# Mutating a nanobody against the bacterial toxin Y4kP

The target was Y4kP, a bacterial toxin, and the chain used here may represent just one domain of it.

Target sequence: MRLIWTRRYLRELDAIGVYIAERNPRAAAKVVRAIHQTTARLLSDNPHLGRSGEIEGTRELVVPGLPYIVAYRVTEEQVDIVFVQHAAREWPDDA

The site lay mostly on two helical stretches, with some strand and loop residues alongside. The binder was a nanobody (VHH), whose framework carries the loops CDR1, CDR2 and CDR3.

Starting nanobody: QVQLQESGGGLVQPGGSLRLSCAASGTTVSSDAMGWYRQAPGKERELVASILKSGITIYAESVEGRFTISRDNVKNTLYLQMNSLKPEDTAMYYCRDITTDSWGQGTQVTVSS

Structure prediction before any mutation:
């Protein structure tokens, strides 16, 4: 299945890298590459692997071994990788 | 205004090497996330490699170990070193400033014996 890496995903992956690199540059490289490479491998093989996402029409992949969630959409032709965020990023509890 | 100009494409035999360059103006390549994309005839444009603001590089699986993205802050230029080229690498290659969503006009790479 063909993967499309959206600009939003790349910007958010970049922001993750910048945030971690301020404290530990080698850890930043490992984490960013793990997110990208694991998402590519898992979703190319099985695009329905993730759970139903909080946003309508999306699915969410919890990156194994890391506290990151990748949101994506599956169409008949391709998989759009929409964004990535830290799993502890919460929605308002009493919205 | 951000302007990006690619160069260094050409015809090369399988197993050969090329180095693509992307000269930038109106932005600083060291301060933005930058990427190389490619588009083969009849196919959609795909991400080949990216270098993030932190300096972290990511690559498409198909080019991992063969291609290297880098930048030169003095020349304000993004590079793609392409080794062990294969016929399936034939495409128009585009430079992108991902942060500003700016594209170059592309440079053709053709791998054929």
């Amino acid at each position: 299945m063909r993967l499309i890496w959206t600009r939003r995903y790349l910007r958010e992956l970049d922001a993750i890298g910048v945030y971690i690199a301020e404290r530990n540059p080698r850890a930043a490289a490992k984490v960013v590459r793990a997110i990208h490479q694991t998402t590519a491998r898992l979703l190319s093989d099985n695009p329905h692997l993730g759970r139903s996402g909080e946003i309508e029409g999306t699915r969410e992949l919890v990156v194994p071994g890391l506290p990151y969630i990748v949101a994506y959409r599956v169409t008949e032709e391709q998989v759009d990788i929409v964004f990535v965020q830290h799993a502890a990023r919460e929605w308002p509890d009493d919205a | 205004q951000v302007q990006l100009q690619e160069s260094g494409g050409g015809l090369v035999q399988p197993g050969g090497s090329l180095r693509l360059s992307c000269a930038a103006s109106g932005t600083t390549v060291s301060s933005d996330a930058m990427g190389w994309y490619r588009q083969a005839p009849g196919k959609e444009r795909e991400l080949v490699a990216s270098i993030l603001k932190s300096g972290i590089t990511i690559y498409a699986e198909s080019v991992e170990g063969r291609f290297t993205i880098s930048r030169d802050n003095v020349k304000n230029t993004l590079y793609l070193q392409m080794n062990s080229l294969k016929p399936e690498d034939t495409a128009m290659y585009y430079c992108r400033d991902i942060t500003t969503d700016s594209w170059g006009q592309g440079t053709q790479v053709t791998v054929s014996s």

Residues are numbered sequentially along each chain, not by an antibody scheme. The target's first helical stretch presented R7, L10, R11, L13, D14, G17 and V18, and the second presented A28, A29, V32, R33, H36 and Q37. Strand residues R2 and W5 and loop residue E77 completed a surface that mixed hydrophobic patches with charges.

All structures and binding outcomes described here came from computation, not from measurement. In the starting complex, the nanobody's CDR2 lay against both helical stretches, CDR3 met target R7 and L10, and the framework touched target R2, W5 and L10. Each mutant was made from, and compared with, the best design so far, called the parent sequence.

## I58V

The CDR2 mutation I58V was predicted to impair binding severely. Isoleucine had rested against target H36, and valine did too. Both side chains are hydrophobic and branched at the beta carbon, but valine is one carbon smaller. It may have filled the space less well, although the contacts alone did not explain so large a loss.

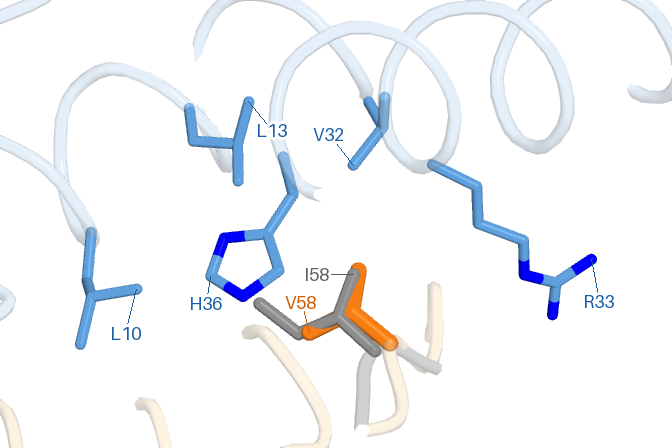
I58V, with the old side chain in gray, the new one in orange, and target L10, L13, V32, R33 and H36 in blue. Throughout, dashed lines are the polar contacts of just the one model drawn; the text counts only contacts that most of the models share.

## K53A

K53A, also in CDR2, gave a far poorer predicted binder. Lysine had lain against target D14 and shared a backbone hydrogen bond with it, whereas alanine only grazed that residue. The nanobody also shifted, so that its L47 lost contact with target L10 and its R96 with target R7. A long, positive side chain beside the negative aspartate may have helped to hold the whole binder in position.

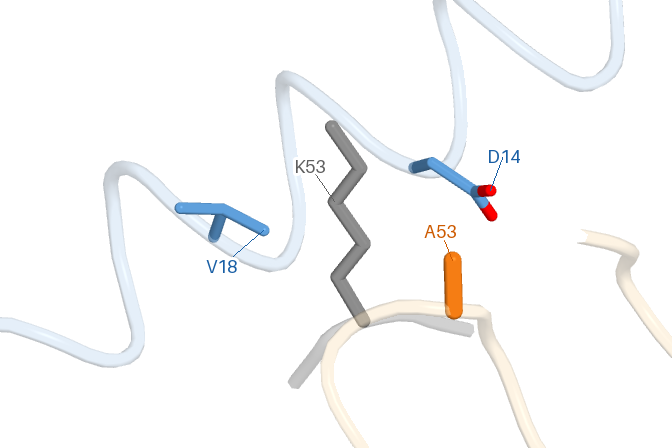
K53A beside target D14 and V18.

## S31N

With S31N in CDR1, the nanobody was more likely to bind, by the model. Neither serine nor asparagine made a stable contact with the target, so no direct interaction accounted for the gain. An effect on the shape of the loop was possible but was not shown. This mutant became the parent sequence.

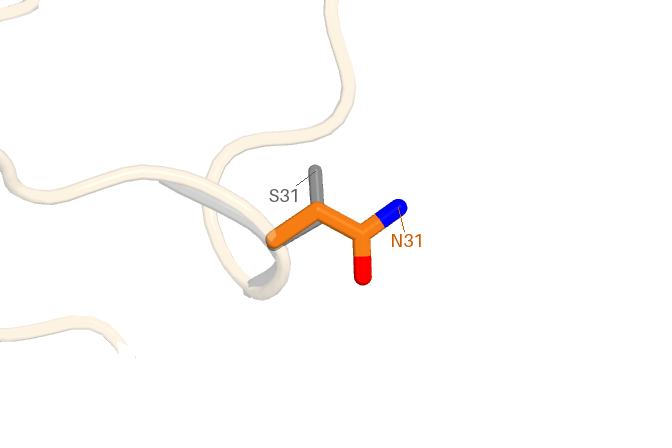
S31N, with no target residue near enough to be drawn.

## I58F

The CDR2 mutant I58F was inferior by the score. Where isoleucine had touched only target H36, the aromatic ring also reached L13, V32 and R33. The surroundings adjusted: binder A33 gained contact with target D14, binder K53 moved its packing from target D14 to V18, and binder I56 left target A28. Framework E44 also lost a backbone hydrogen bond with target R2.

The ring may have made its new contacts at the expense of its neighbours' fit, a reason to judge a larger side chain by the whole interface.

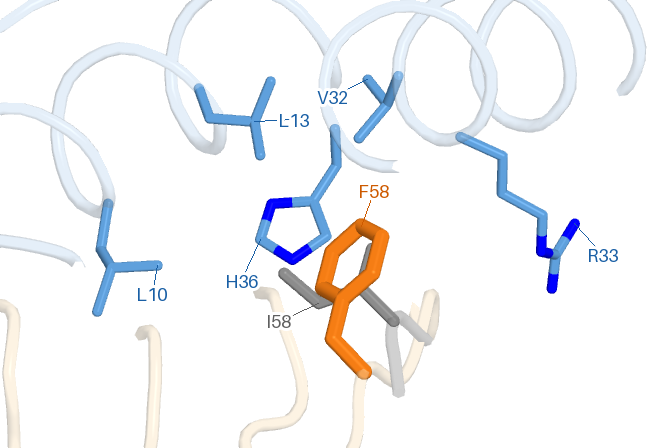
I58F among target L10, L13, V32, R33 and H36.

## K53I

Placing isoleucine at CDR2 position 53 made binding much less likely, by the model. The parent's lysine had packed against target D14 and formed a backbone hydrogen bond with it. The mutant could not be placed reliably on the target, so its contacts were unknown. Chemically, a branched hydrocarbon offers an aspartate neither an opposite charge nor a side-chain hydrogen bond, which may have contributed.

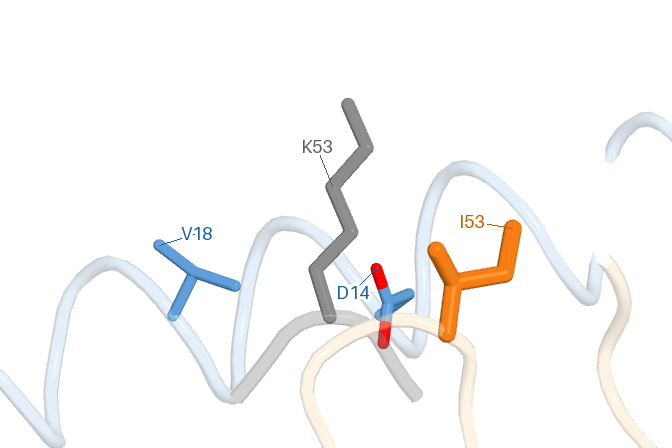
K53I with target D14 and V18.

## I58Y

I58Y in CDR2 produced a much poorer predicted binder. Isoleucine had contacted target H36, but no dependable arrangement of the complex emerged with tyrosine. Tyrosine is phenylalanine with an added hydroxyl, so it may have combined awkward bulk with the cost of burying a polar group.

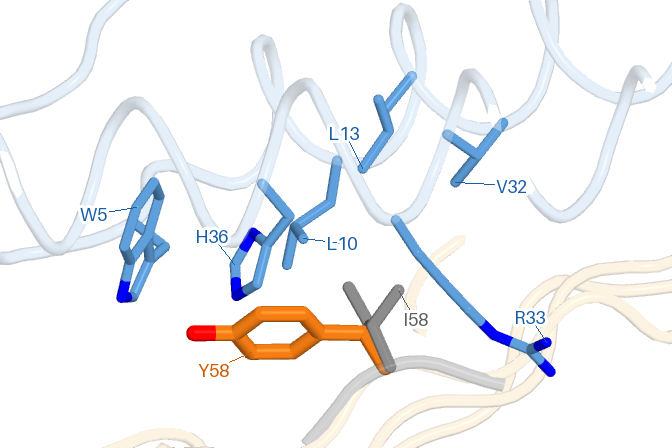
I58Y laid onto the parent's pose, with target W5, L10, L13, V32, R33 and H36.

## D101L

In CDR3, D101L was far inferior by the score. Aspartate and leucine both lay against target R7, but the mutant lost the backbone hydrogen bonds from binder I98 to target R7 and from binder E44 to target R2. Binder K53 also stopped packing against target D14.

D101 had formed a salt bridge with R7 in the starting design, though only packing was seen in this parent. Its negative charge probably still suited the arginine in a way that a neutral side chain of similar size could not.

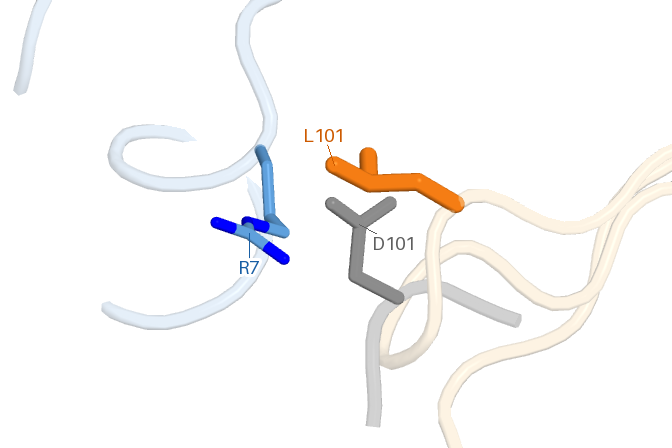
D101L next to target R7.

## I58Q

The model rated the CDR2 mutant I58Q far less likely to bind. Its position on the target was too uncertain to show what replaced the contact between isoleucine and target H36. Glutamine is flexible and ends in a polar amide, and it plausibly made a poor substitute for a compact hydrocarbon near target L13 and V32.

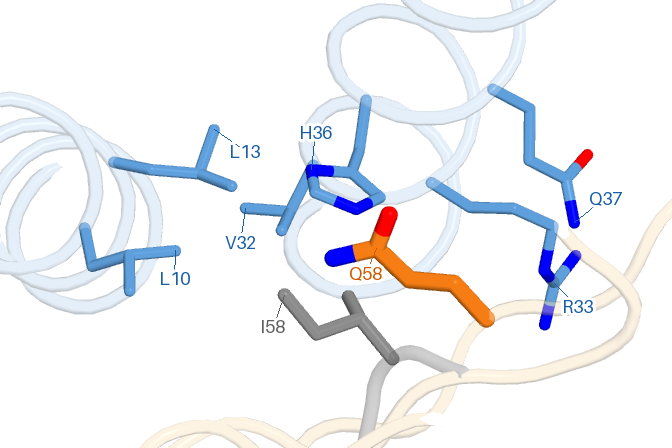
I58Q with target L10, L13, V32, R33, H36 and Q37.

## T100A

T100A in CDR3 left predicted binding about the same. Threonine had only brushed target R7, and alanine did likewise. The lost hydroxyl and methyl groups apparently contributed little, even though the neighbouring D101 had been sensitive to change. The mutation was not carried forward.

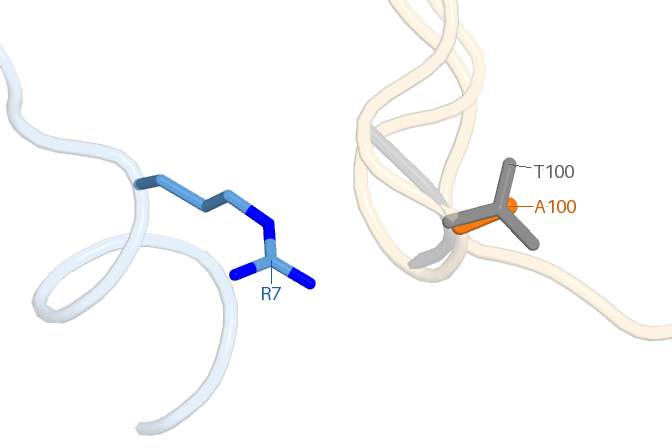
T100A near target R7.

## T57V

A large drop in predicted binding followed T57V in CDR2. Threonine had engaged target R33 through both backbone and side-chain hydrogen bonding, and valine kept only the backbone interaction. Valine has nearly the same shape as threonine, with a methyl in place of the hydroxyl. The comparison therefore pointed fairly cleanly to the hydroxyl's bond with the arginine as an important interaction.

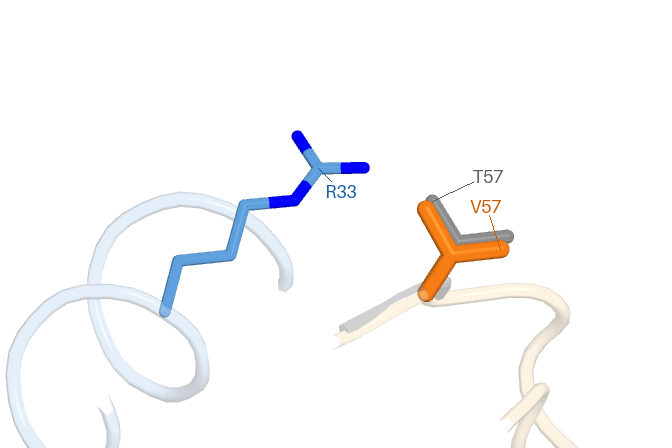
T57V beside target R33.

## A33I

The CDR1 mutation A33I was predicted to improve binding. Alanine had scarcely reached target D14, while isoleucine packed against both R11 and D14. In CDR2, binder S54 gained backbone and side-chain hydrogen bonds with target D14, and binder I58 gained contact with target L13. Framework E44 lost its backbone hydrogen bond with target R2.

Charged residues have carbon stems that a hydrophobic side chain can cover. Isoleucine probably filled a gap over those stems and helped CDR2 settle against the helix. The mutation was kept, so the parent sequence now carried S31N and A33I.

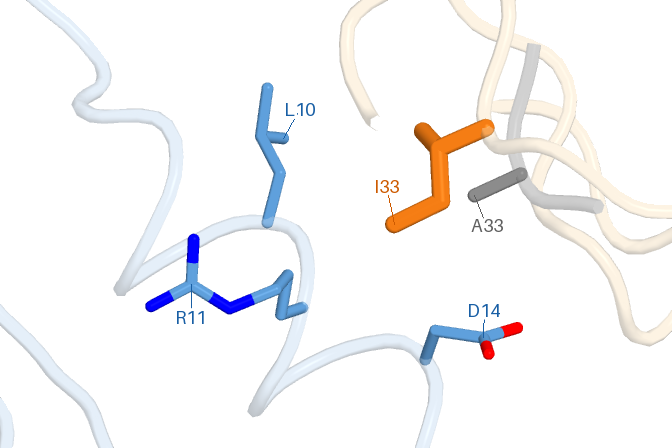
A33I with target L10, R11 and D14.

## T99S

The CDR3 mutant T99S was roughly level with the parent sequence by the score. Threonine and serine each made a backbone hydrogen bond with target R7, an interaction that apparently had no need of threonine's extra methyl group. The parent sequence kept T99.

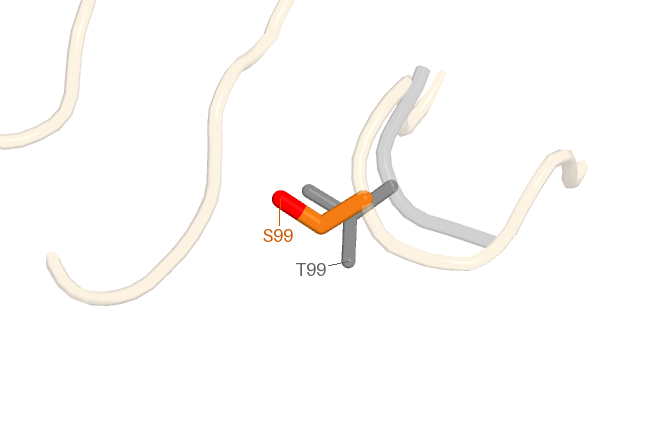
T99S, with no target residue within drawing range.

## L52G

L52G in CDR2 made little difference to predicted binding. Leucine had packed against target L13 and D14, whereas glycine hardly touched D14. Binder S54 also lost its hydrogen bonds with D14, and binder I58 lost contact with L13.

The contacts did not explain why this was tolerated. Since the same S54 and I58 interactions had appeared with A33I, the result cautioned against crediting them for that earlier gain. Leucine was retained.

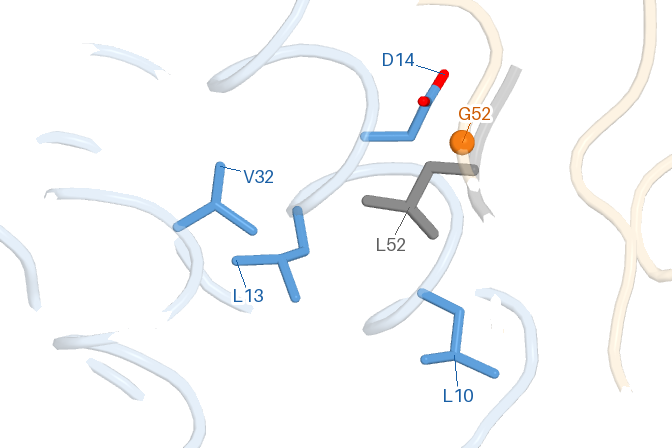
L52G among target L10, L13, D14 and V32.

## I58E

With I58E in CDR2, the nanobody was a poorer predicted binder. Isoleucine had lain against target L13 and H36. The mutant adopted a different pose, in which glutamate touched target A29 and K30 and formed a salt bridge with R33. A carboxylate is costly to bury, which may have favored an arrangement that paired it with an arginine. That salt bridge came with a changed interface, so it could not be read as a simple addition to the parent's contacts.

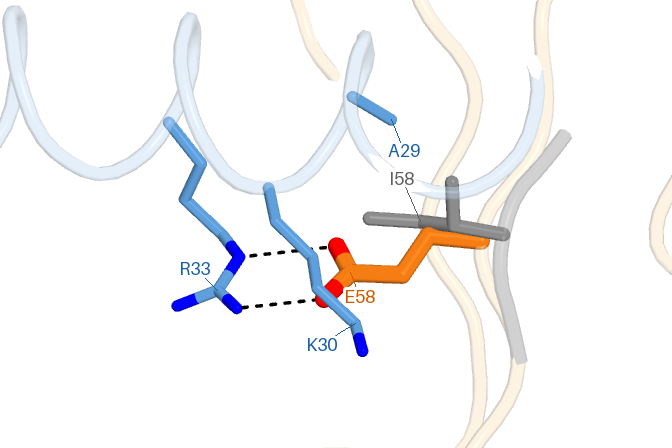
I58E with the parent binder laid onto the new pose, showing target A29, K30 and R33.

## R96G

R96G in CDR3 was predicted to impair binding greatly. The binder's arginine had packed against target R7 despite the closeness of their positive charges. Glycine made no lasting contact, and binder S54 lost its side-chain hydrogen bond with target D14.

Any relief from repulsion seemed to be outweighed by lost packing, or by the flexibility that glycine can introduce at the base of a loop. This mutant could not separate those explanations.

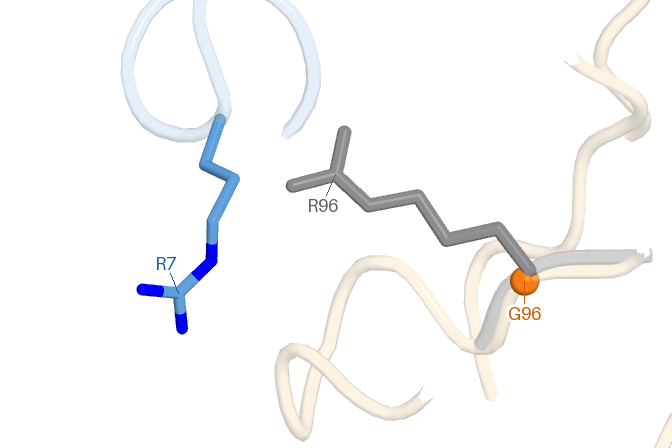
R96G next to target R7.

## K53I with A33I present

Made again, now in the parent sequence carrying A33I, K53I was inferior by the score. Isoleucine preserved the backbone hydrogen bond between this CDR2 position and target D14 but lost lysine's packing against it. The penalty was milder than before, and this time the complex could be modelled. Binder I33 may have steadied the interface, though lysine was preferred in both backgrounds.

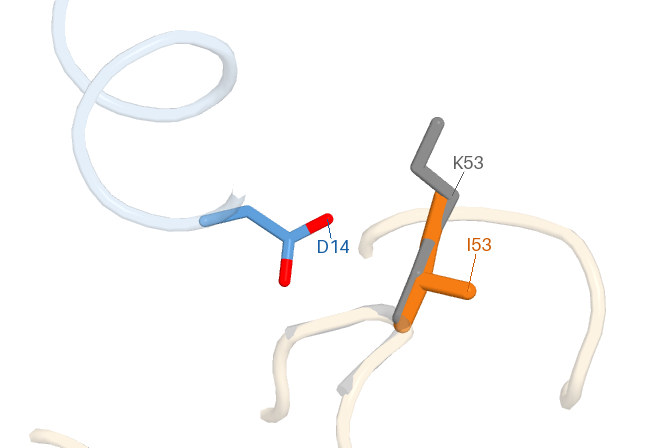
K53I beside target D14.

## K53R

By the model, the CDR2 mutant K53R was about as likely to bind as the parent sequence. Arginine kept both the backbone hydrogen bond and the packing with target D14 and added a salt bridge to it. Meanwhile, binder S54 lost its hydrogen bonds with the same aspartate. The changes may have offset each other, or either long, positive side chain may simply have sufficed. Lysine stayed.

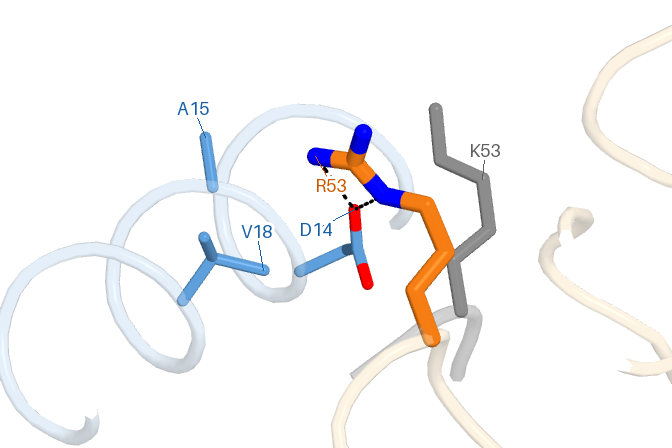
K53R with target D14, A15 and V18.

## K53N

Asparagine at the same CDR2 position made binding less likely, by the model. The backbone hydrogen bond with target D14 survived, but the packing did not, and binder S54 lost its side-chain hydrogen bond with D14. Polarity alone thus appeared insufficient. Taken together, the alanine, isoleucine, arginine and asparagine mutants suggested a preference for length and positive charge, without separating the two.

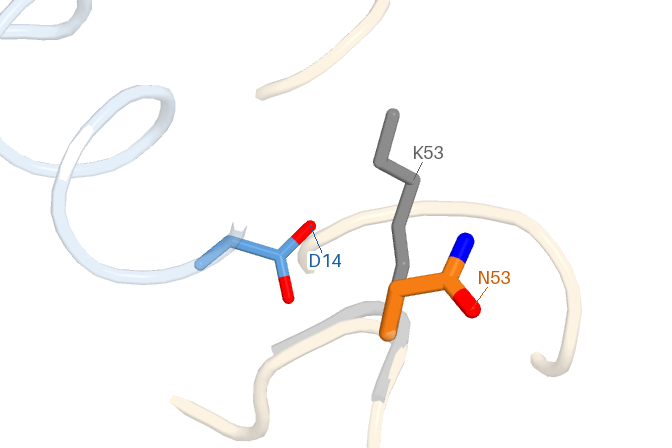
K53N near target D14.

## The final design: S31N and A33I

The best design carried S31N and A33I. It was a far better predicted binder than the starting nanobody, and its interface was modelled with confidence.

Final nanobody: QVQLQESGGGLVQPGGSLRLSCAASGTTVSNDIMGWYRQAPGKERELVASILKSGITIYAESVEGRFTISRDNVKNTLYLQMNSLKPEDTAMYYCRDITTDSWGQGTQVTVSS

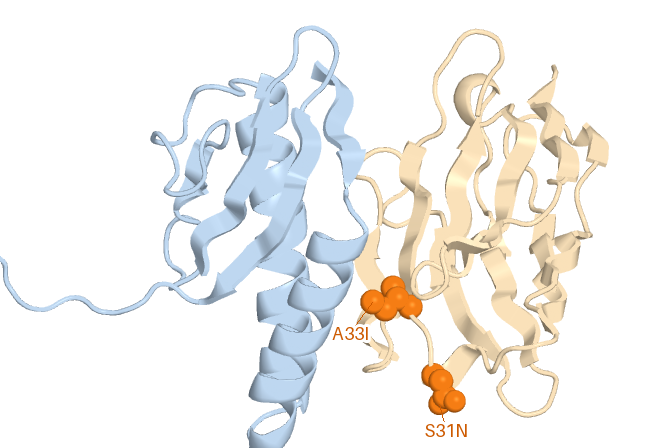
The final complex, with the target in pale blue, the binder in pale orange, and the side chains changed by S31N and A33I as orange spheres.

## What the predictions favored against Y4kP

Around target D14, the predictions favored a long, positive side chain at binder position 53, either lysine or arginine, and isoleucine over alanine at position 33. Nearby in CDR2, they favored threonine at 57, whose hydroxyl bonded to target R33, and isoleucine at 58, against target L13 and H36. Around target R7, they favored keeping binder R96 and D101, while I98 and T99 supplied backbone hydrogen bonds. Asparagine was preferred to serine at binder position 31 for no visible reason.

Binder I56 covered a hydrophobic patch at target G17, A28, A29 and V32. In the framework, E44 and R45 met target R2, and L47 met target W5. These positions, like S54 and I98, were never mutated, so their preferences remained unknown. L52G, T99S and T100A were each tolerated without clear benefit.

The predictions argued against short or uncharged replacements at 53, removal of the hydroxyl at 57, glycine at 96 and leucine at 101. At 58 they disfavored every alternative tried, whether smaller, aromatic, polar or charged, even when it brought wider contact or a new salt bridge.